Nanobody design against a Streptomyces peptidase inhibitor family I36 protein

Target sequence: MRVQLATLGSAAALVLALGTASAQPASAAPAAGWDRCPNGYFCIFDGVDGNGTIAWFRSGSPDLRGQSMDNRTSSYWNRNGDQWALYDGYNYGSGCFTVHSGARANLPSRFPSLDNVFSSLQKGGCG

Starting nanobody: QVQLQESGGGLVQPGGSLRLSCAASGTIFSRSLFGWYRQAPGKERELVASIAFKSYPYYAESVEGRFTISRDNVKNTLYLQMNSLKPEDTAMYYCRDESKESWGQGTQVTVSS

Modelled complex:
Amino acid sequence: MRVQLATLGSAAALVLALGTASAQPASAAPAAGWDRCPNGYFCIFDGVDGNGTIAWFRSGSPDLRGQSMDNRTSSYWNRNGDQWALYDGYNYGSGCFTVHSGARANLPSRFPSLDNVFSSLQKGGCG
Amino acid sequence: QVQLQESGGGLVQPGGSLRLSCAASGTIFSRSLFGWYRQAPGKERELVASIAFKSYPYYAESVEGRFTISRDNVKNTLYLQMNSLKPEDTAMYYCRDESKESWGQGTQVTVSS
């Protein structure tokens, strides 16, 4: 899935999710690490320390299979201004975990039972 | 406001067992993620066990095979069954609601001959 288009003809650009997965642009930037997370986005990674496959979001995903990240998150960095909720069920279901703005962590070391379990996420806390 | 109340601690001989309970209120227990932590005097608080929904529970290496974490969504209670207790398990034990970042008051476990 290409989560690229930040462009909104209306608020709809927020609906379309704004990251992209393109091999070509990524070859010009560092291949690994936290700095791949764009400012203003919520980022998840399938490795620790911001390594591995990355996905980033401005509003969320009801199903992380769409970003090839279902049950694969091992680190995160919230560079967005809002808190975010991560869920271990699809469609914002099941257990919920809040990530405050600015927070960054490796799940295996900080929250081991949450490593590789998240299936959806969205802007806004666990309610 | 989340309130967590631990109980079940006490004095026990090496090799004995205790079951800790953590009663939760002020949270949606069935959607919350929980952990048990412990802190011995002069030591840092450490994660002992944690439980989510679709993963197997996590256990610290020092307690694996001896401790079991479980939850009862009807009673809104988190449990830690502690078997084969050792003097090194002596600590204040705390439950934590990981979703709301809230701690209980703690319950003392003392393993002494």
């Amino acid at each position: 899935m290409r989560v690229q288009l930040a462009t909104l003809g209306s608020a709809a650009a927020l609906v379309l999710a704004l990251g992209t997965a393109s091999a070509q642009p990524a070859s010009a930037a560092p291949a690994a690490g936290w700095d791949r997370c764009p400012n203003g986005y919520f980022c998840i990674f399938d490795g620790v320390d911001g390594n591995g496959t990355i996905a980033w979001f401005r509003s969320g995903s009801p199903d992380l299979r769409g970003q090839s990240m279902d049950n694969r998150t091992s680190s995160y960095w919230n560079r967005n201004g809002d808190q975010w909720a991560l869920y271990d069920g699809y469609n914002y279901g099941s257990g919920c975990f809040t990530v405050h703005s600015g927070a960054r962590a490796n799940l295996p070391s900080r929250f081991p039972s949450l490593d590789n379990v998240f299936s959806s996420l969205q802007k806004g806390g666990c309610g | 406001q989340v309130q967590l109340q631990e109980s079940g601690g006490g004095l026990v001989q090496p090799g004995g067992s205790l079951r800790l309970s953590c009663a939760a209120s002020g949270t949606i227990f069935s959607r919350s993620l929980f952990g048990w932590y412990r802190q011995a005097p002069g030591k840092e608080r450490e994660l002992v066990a944690s439980i989510a929904f679709k993963s197997y529970p996590y256990y610290a290496e020092s307690v694996e095979g001896r401790f079991t974490i479980s939850r009862d969504n009807v009673k809104n209670t988190l449990y830690l069954q502690m078997n084969s207790l050792k003097p090194e398990d002596t600590a204040m034990y705390y439950c934590r609601d990981e979703s709301k970042e809230s701690w209980g008051q703690g319950t003392q476990v003392t393993v002494s001959s």

The site on this I36 protein includes a strand carrying Cys96 and Phe97, a short helix from Pro112 to Leu114, and neighboring loops. The nanobody's CDR1 and CDR3 meet the strand, while CDR2 lies along the helix and reaches target Asp88. Numbering is sequential along each chain, not by an antibody scheme. All structures and binding effects here are computed; none was measured.

The first design changes binder tyrosine 58 to leucine, removing a CDR2 ring that rests on target Pro112 and Ser113. As a result, predicted affinity decreases. No reliable pose emerges, perhaps because leucine covers proline less well than a flat ring. The starting sequence remains the working design.

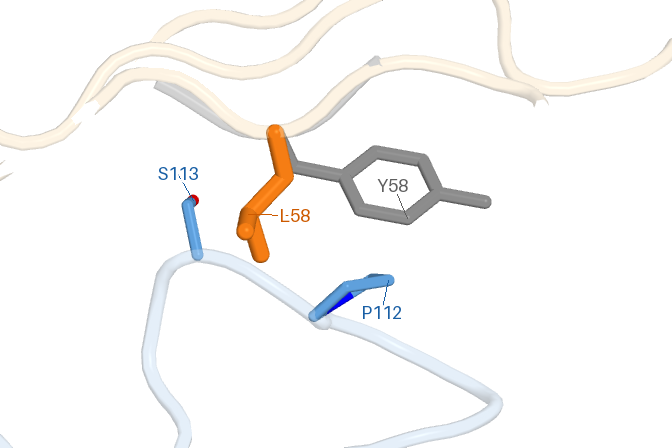
Tyrosine 58 to leucine, overlaid on the earlier pose, with the old side chain gray, the new one orange and target Pro112 and Ser113 blue. Each close-up shows one of several predicted models, with close polar atoms joined by dashes; the text follows the consensus of the predictions, so the two can differ.

Next come phenylalanine 53 to leucine and arginine 96 to lysine. Binder Phe53 lies against target Asp88 and Gly95, and binder Arg96 sits near the like-charged target Arg110. Scored against the target, this variant shows a predicted loss in affinity and is dropped. Its placement is uncertain, and neither mutation can be singled out.

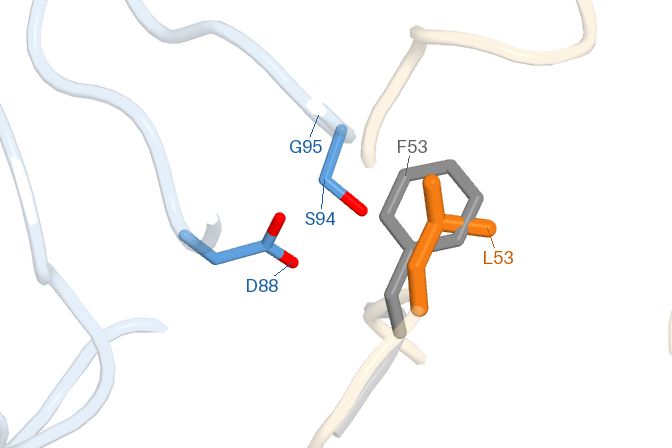
Phenylalanine 53 to leucine, with target Asp88, Ser94 and Gly95.

Serine 50 to phenylalanine and alanine 52 to glutamate both alter CDR2. The serine hydrogen-bonds to target Ser113, and the alanine grazes target Asp88, Ser113 and Leu114. The pair severely compromises predicted affinity and is discarded. No dependable pose results; crowding, or an acid placed near Asp88, could be responsible.

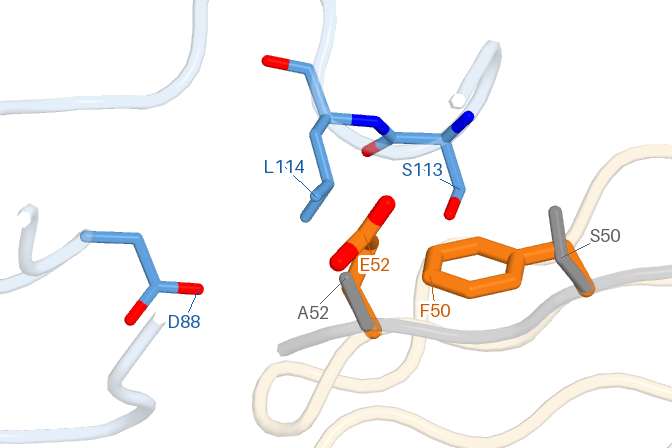
Serine 50 to phenylalanine and alanine 52 to glutamate, overlaid on the earlier pose, with target Asp88, Ser113 and Leu114.

Phenylalanine 53 to tryptophan enlarges the ring on target Asp88 and Gly95, while glutamate 101 to asparagine replaces a hydrogen-bond partner of target His100. In silico, these mutations should lower affinity, so neither is kept. Without a trustworthy pose, the cause stays open.

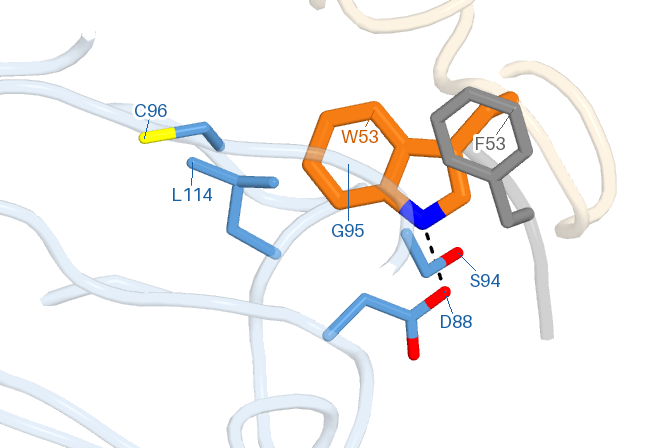
Phenylalanine 53 to tryptophan, with target Asp88, Gly95 and Leu114.

Serine 55 to leucine comes with lysine 100 to valine. The serine hydrogen-bonds to the backbone of target Ser113, and the lysine only brushes target Cys126 and Gly127. Predicted affinity turns out lower, and the working design stands. The pose is unresolved, though losing the serine hydroxyl may contribute.

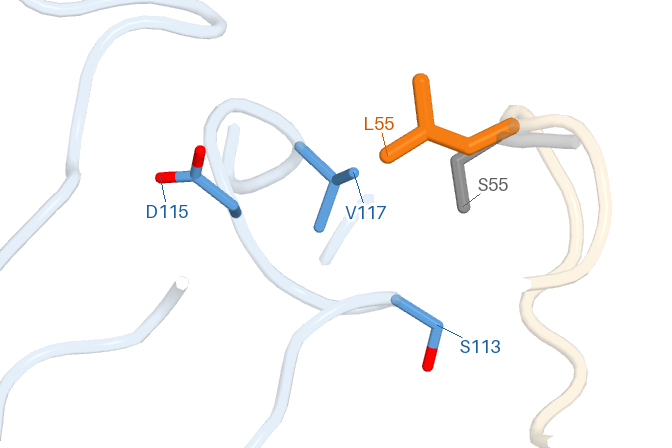
Serine 55 to leucine, overlaid on the earlier pose, with target Ser113, Asp115 and Val117.

Glutamate 101 to arginine reverses the charge of the CDR3 residue bonded to target His100. The computed consequence for complex formation is a loss, and glutamate stays. No firm pose is found; an acid may be the better partner for histidine.

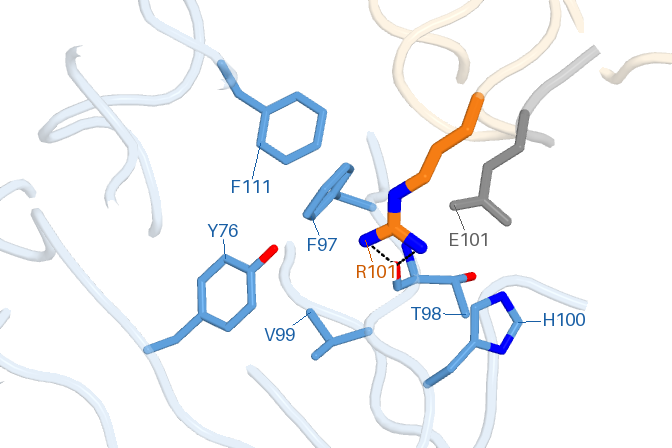
Glutamate 101 to arginine, with target Phe97, Thr98 and His100.

Leucine 33 to phenylalanine alters the CDR1 residue lying against target Phe97 and Leu114. Predicted affinity increases greatly, and this becomes the working design. The ring keeps both contacts and adds target Asp88, Gly95, Cys96 and Phe118. It appears to fill a largely hydrophobic hollow that leucine only partly occupies.

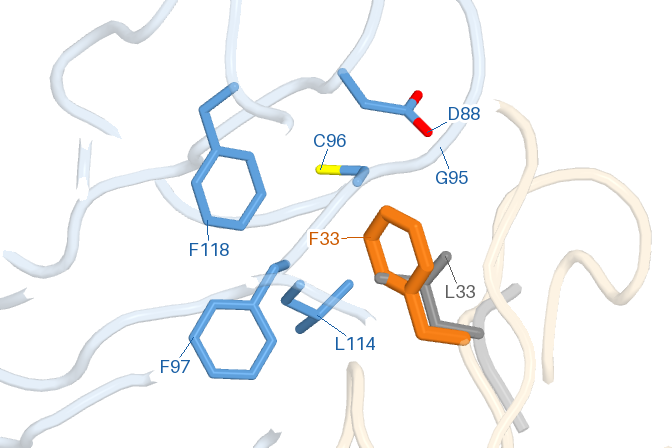
Leucine 33 to phenylalanine, with target Asp88, Gly95, Cys96, Phe97, Leu114 and Phe118.

Alanine 52 to leucine enlarges a residue that now nestles against target Ser113. The variant shows a large predicted loss and is set aside. Leucine reaches target Val117, while binder Lys54 loses its hold on that valine and binder Ser55 loses its bond to the Ser113 backbone. New contacts elsewhere, including a salt bridge from binder Glu101 to target Arg110, apparently cannot offset this disturbance of CDR2.

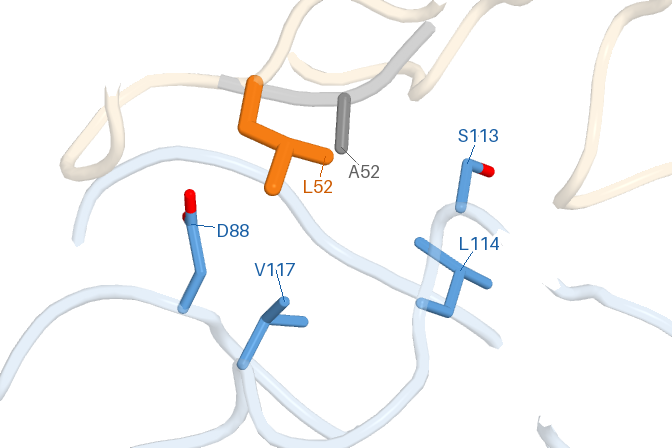
Alanine 52 to leucine, with target Asp88, Ser113, Leu114 and Val117.

Lysine 54 to tryptophan accompanies serine 99 to valine. The lysine hydrogen-bonds to target Asn71 and Ser119 and to the backbones of Asp88 and Val117; the serine bonds to the target Cys96 backbone. The mutations badly compromise predicted affinity and are dropped. No credible pose remains, plausibly because neither replacement can reproduce those polar contacts.

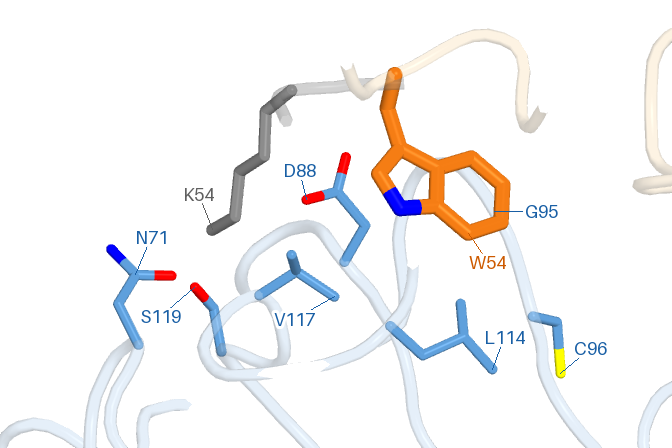
Lysine 54 to tryptophan, with target Asn71, Asp88, Val117 and Ser119.

Serine 50 to tryptophan and serine 55 to glutamine replace hydrogen-bond partners of target Ser113. In silico, they should lower affinity sharply, leaving the working design unchanged. The binder cannot be placed reliably, and either larger side chain might crowd the helix.

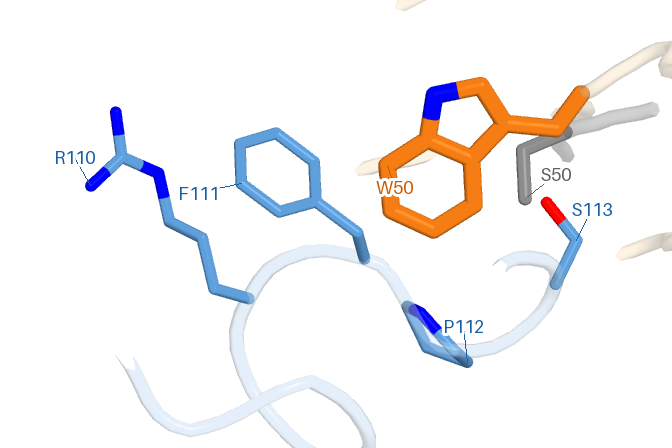
Serine 50 to tryptophan, with target Phe111, Pro112 and Ser113.

Phenylalanine 33 to arginine swaps the ring among target Phe97, Leu114 and Phe118 for a charged chain. Predicted affinity turns out far lower, so phenylalanine stays. No convincing pose forms; burying a charge here is probably costly, even with target Asp88 nearby.

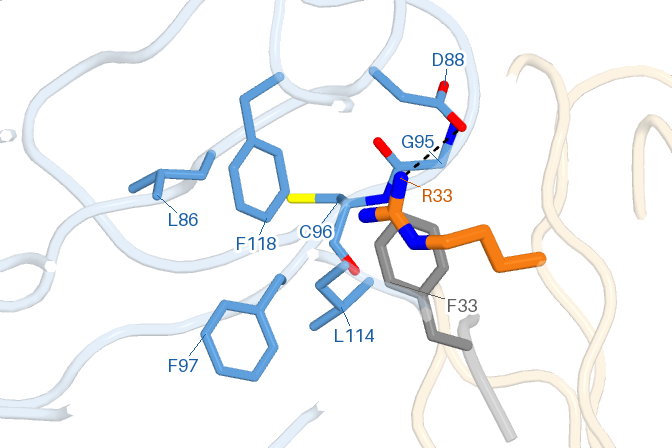
Phenylalanine 33 to arginine, with target Asp88, Phe97, Leu114 and Phe118.

Tyrosine 58 to aspartate puts a short acid where the ring covers target Pro112. The computed consequence is a large loss, and tyrosine is retained. As with leucine, the pose is undetermined, which suggests that this proline favors an aromatic partner.

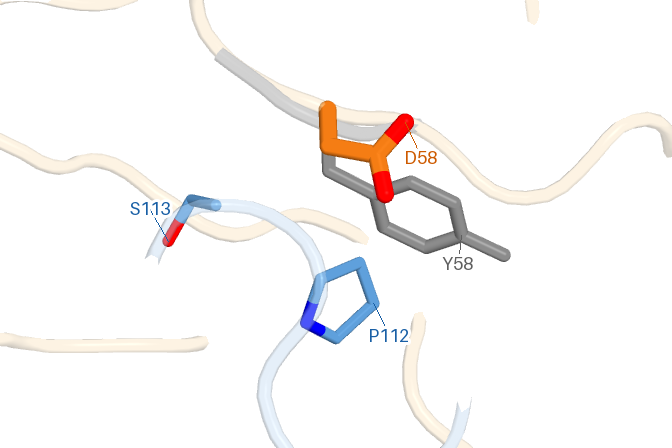
Tyrosine 58 to aspartate, overlaid on the earlier pose, with target Pro112 and Ser113.

Serine 50 to arginine lengthens the side chain bonded to target Ser113. As a result, predicted affinity decreases steeply, and serine stays. Arginine lies against Ser113 and bonds to its backbone, but the pose shifts. Despite some new contacts, binder Arg31 and Lys54 lose their bonds to the backbones of target Tyr92 and Asp88, respectively. Like the earlier substitutions here, this points to limited room.

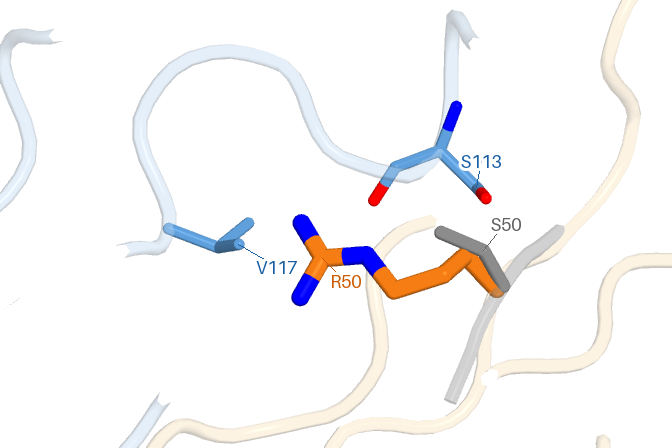
Serine 50 to arginine, with the old binder overlaid on the new pose, beside target Ser113 and Val117.

Arginine 31 to histidine alters a CDR1 residue whose side chain bonds to the backbones of target Tyr92 and Ser94, and whose main chain pairs with target Cys96. The variant shows a large predicted loss and is not kept. Only the main-chain bond survives, probably because histidine lacks arginine's reach.

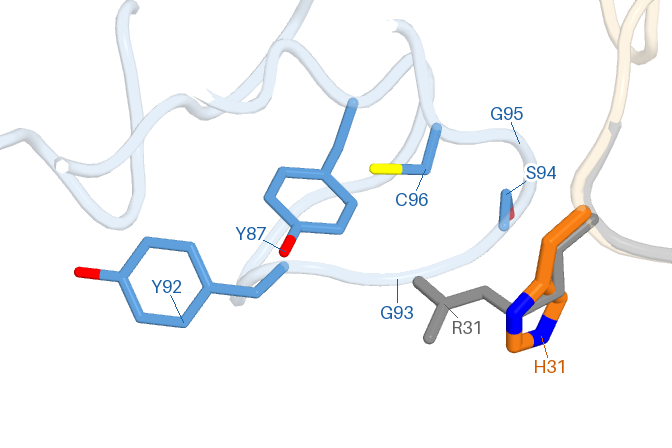
Arginine 31 to histidine, with target Tyr92, Ser94 and Cys96.

Alanine 52 to leucine and glutamate 101 to arginine are now combined. The alanine touches target Ser113, and the glutamate at this stage only skims target His100. The combination heavily compromises predicted affinity and is discarded. Leucine stays on Ser113, and arginine meets target Phe97 and the Thr98 backbone, but binder Lys54 lets go of target Asn71 and Val117. Bulk at position 52 again seems to unsettle that lysine.

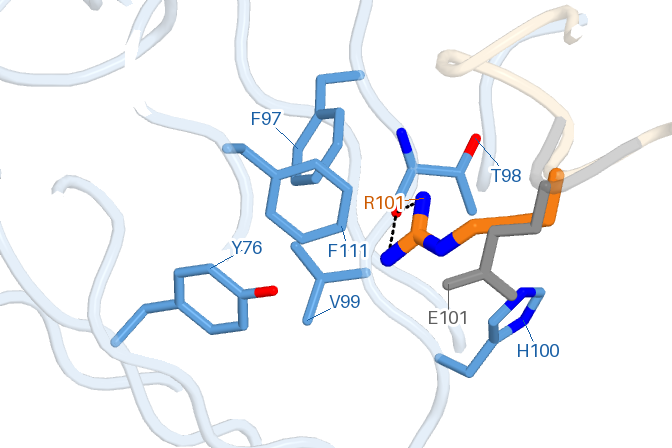
Glutamate 101 to arginine, with target Phe97, Thr98 and His100.

Glutamate 98 to isoleucine changes a CDR3 residue resting on target Phe111. In silico, it should raise affinity, and it joins the working design. Isoleucine contacts target Phe97 as well as Phe111, and these aromatic rings probably suit a hydrocarbon better than a carboxylate.

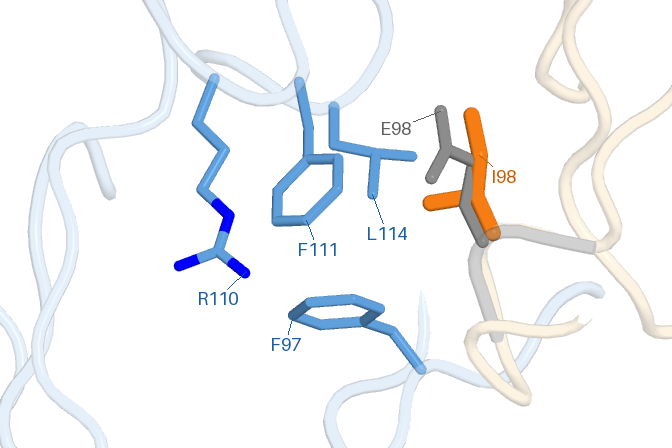
Glutamate 98 to isoleucine, with target Phe97, Arg110, Phe111 and Leu114.

Isoleucine 28 to phenylalanine comes with serine 99 to threonine. The isoleucine has no consistent target contact, and the serine bonds to the target Cys96 backbone. Predicted affinity turns out higher, and both are kept. Both new residues lie against target Cys96 and Cys126, and threonine preserves the hydrogen bond. Binder Glu101 regains target His100, while binder Lys100 loses a bond to the Cys126 backbone. Covering the cysteines likely helps, but the credit cannot be divided.

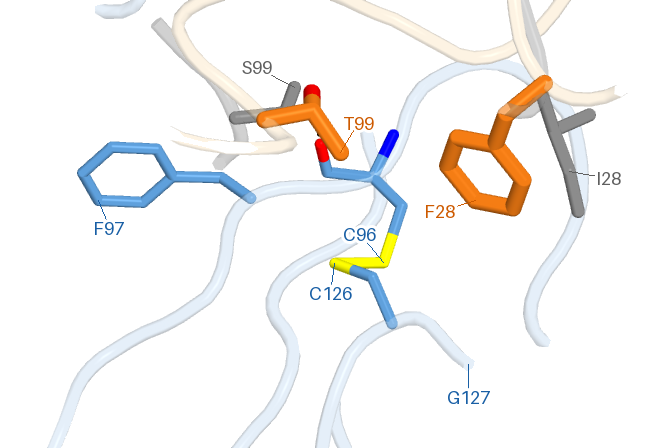
Isoleucine 28 to phenylalanine and serine 99 to threonine, with target Cys96, Phe97, Cys126 and Gly127.

The best design therefore carries Phe28, Phe33, Ile98 and Thr99. It is predicted to bind far better than the start, with a confidently modelled interface.

Final nanobody: QVQLQESGGGLVQPGGSLRLSCAASGTFFSRSFFGWYRQAPGKERELVASIAFKSYPYYAESVEGRFTISRDNVKNTLYLQMNSLKPEDTAMYYCRDITKESWGQGTQVTVSS

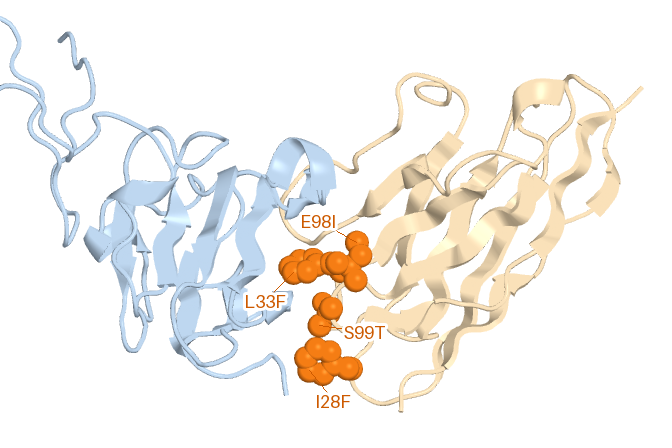
The final complex, with the target pale blue, the binder pale orange and side chains that differ from the start as orange spheres.

The predictions favor hydrophobic coverage of the target's nonpolar surfaces: binder Phe33 among target Phe97, Leu114 and Phe118, and binder Ile98 against target Phe97 and Phe111. Binder Phe28 and Thr99 over the target cysteines are supported as a pair. Around this core, the models favor binder Arg31 for reaching the target backbone, Tyr58 on target Pro112, and small residues at 50 and 52 beside target Ser113. Binder Lys54, Ser55 and Phe53 also look worth keeping, although they were only changed alongside other residues. The predictions argue against bulk at binder positions 50 and 52, arginine at 33 or 101, and new contacts gained at the expense of the hydrogen bonds from binder Arg31 and Lys54.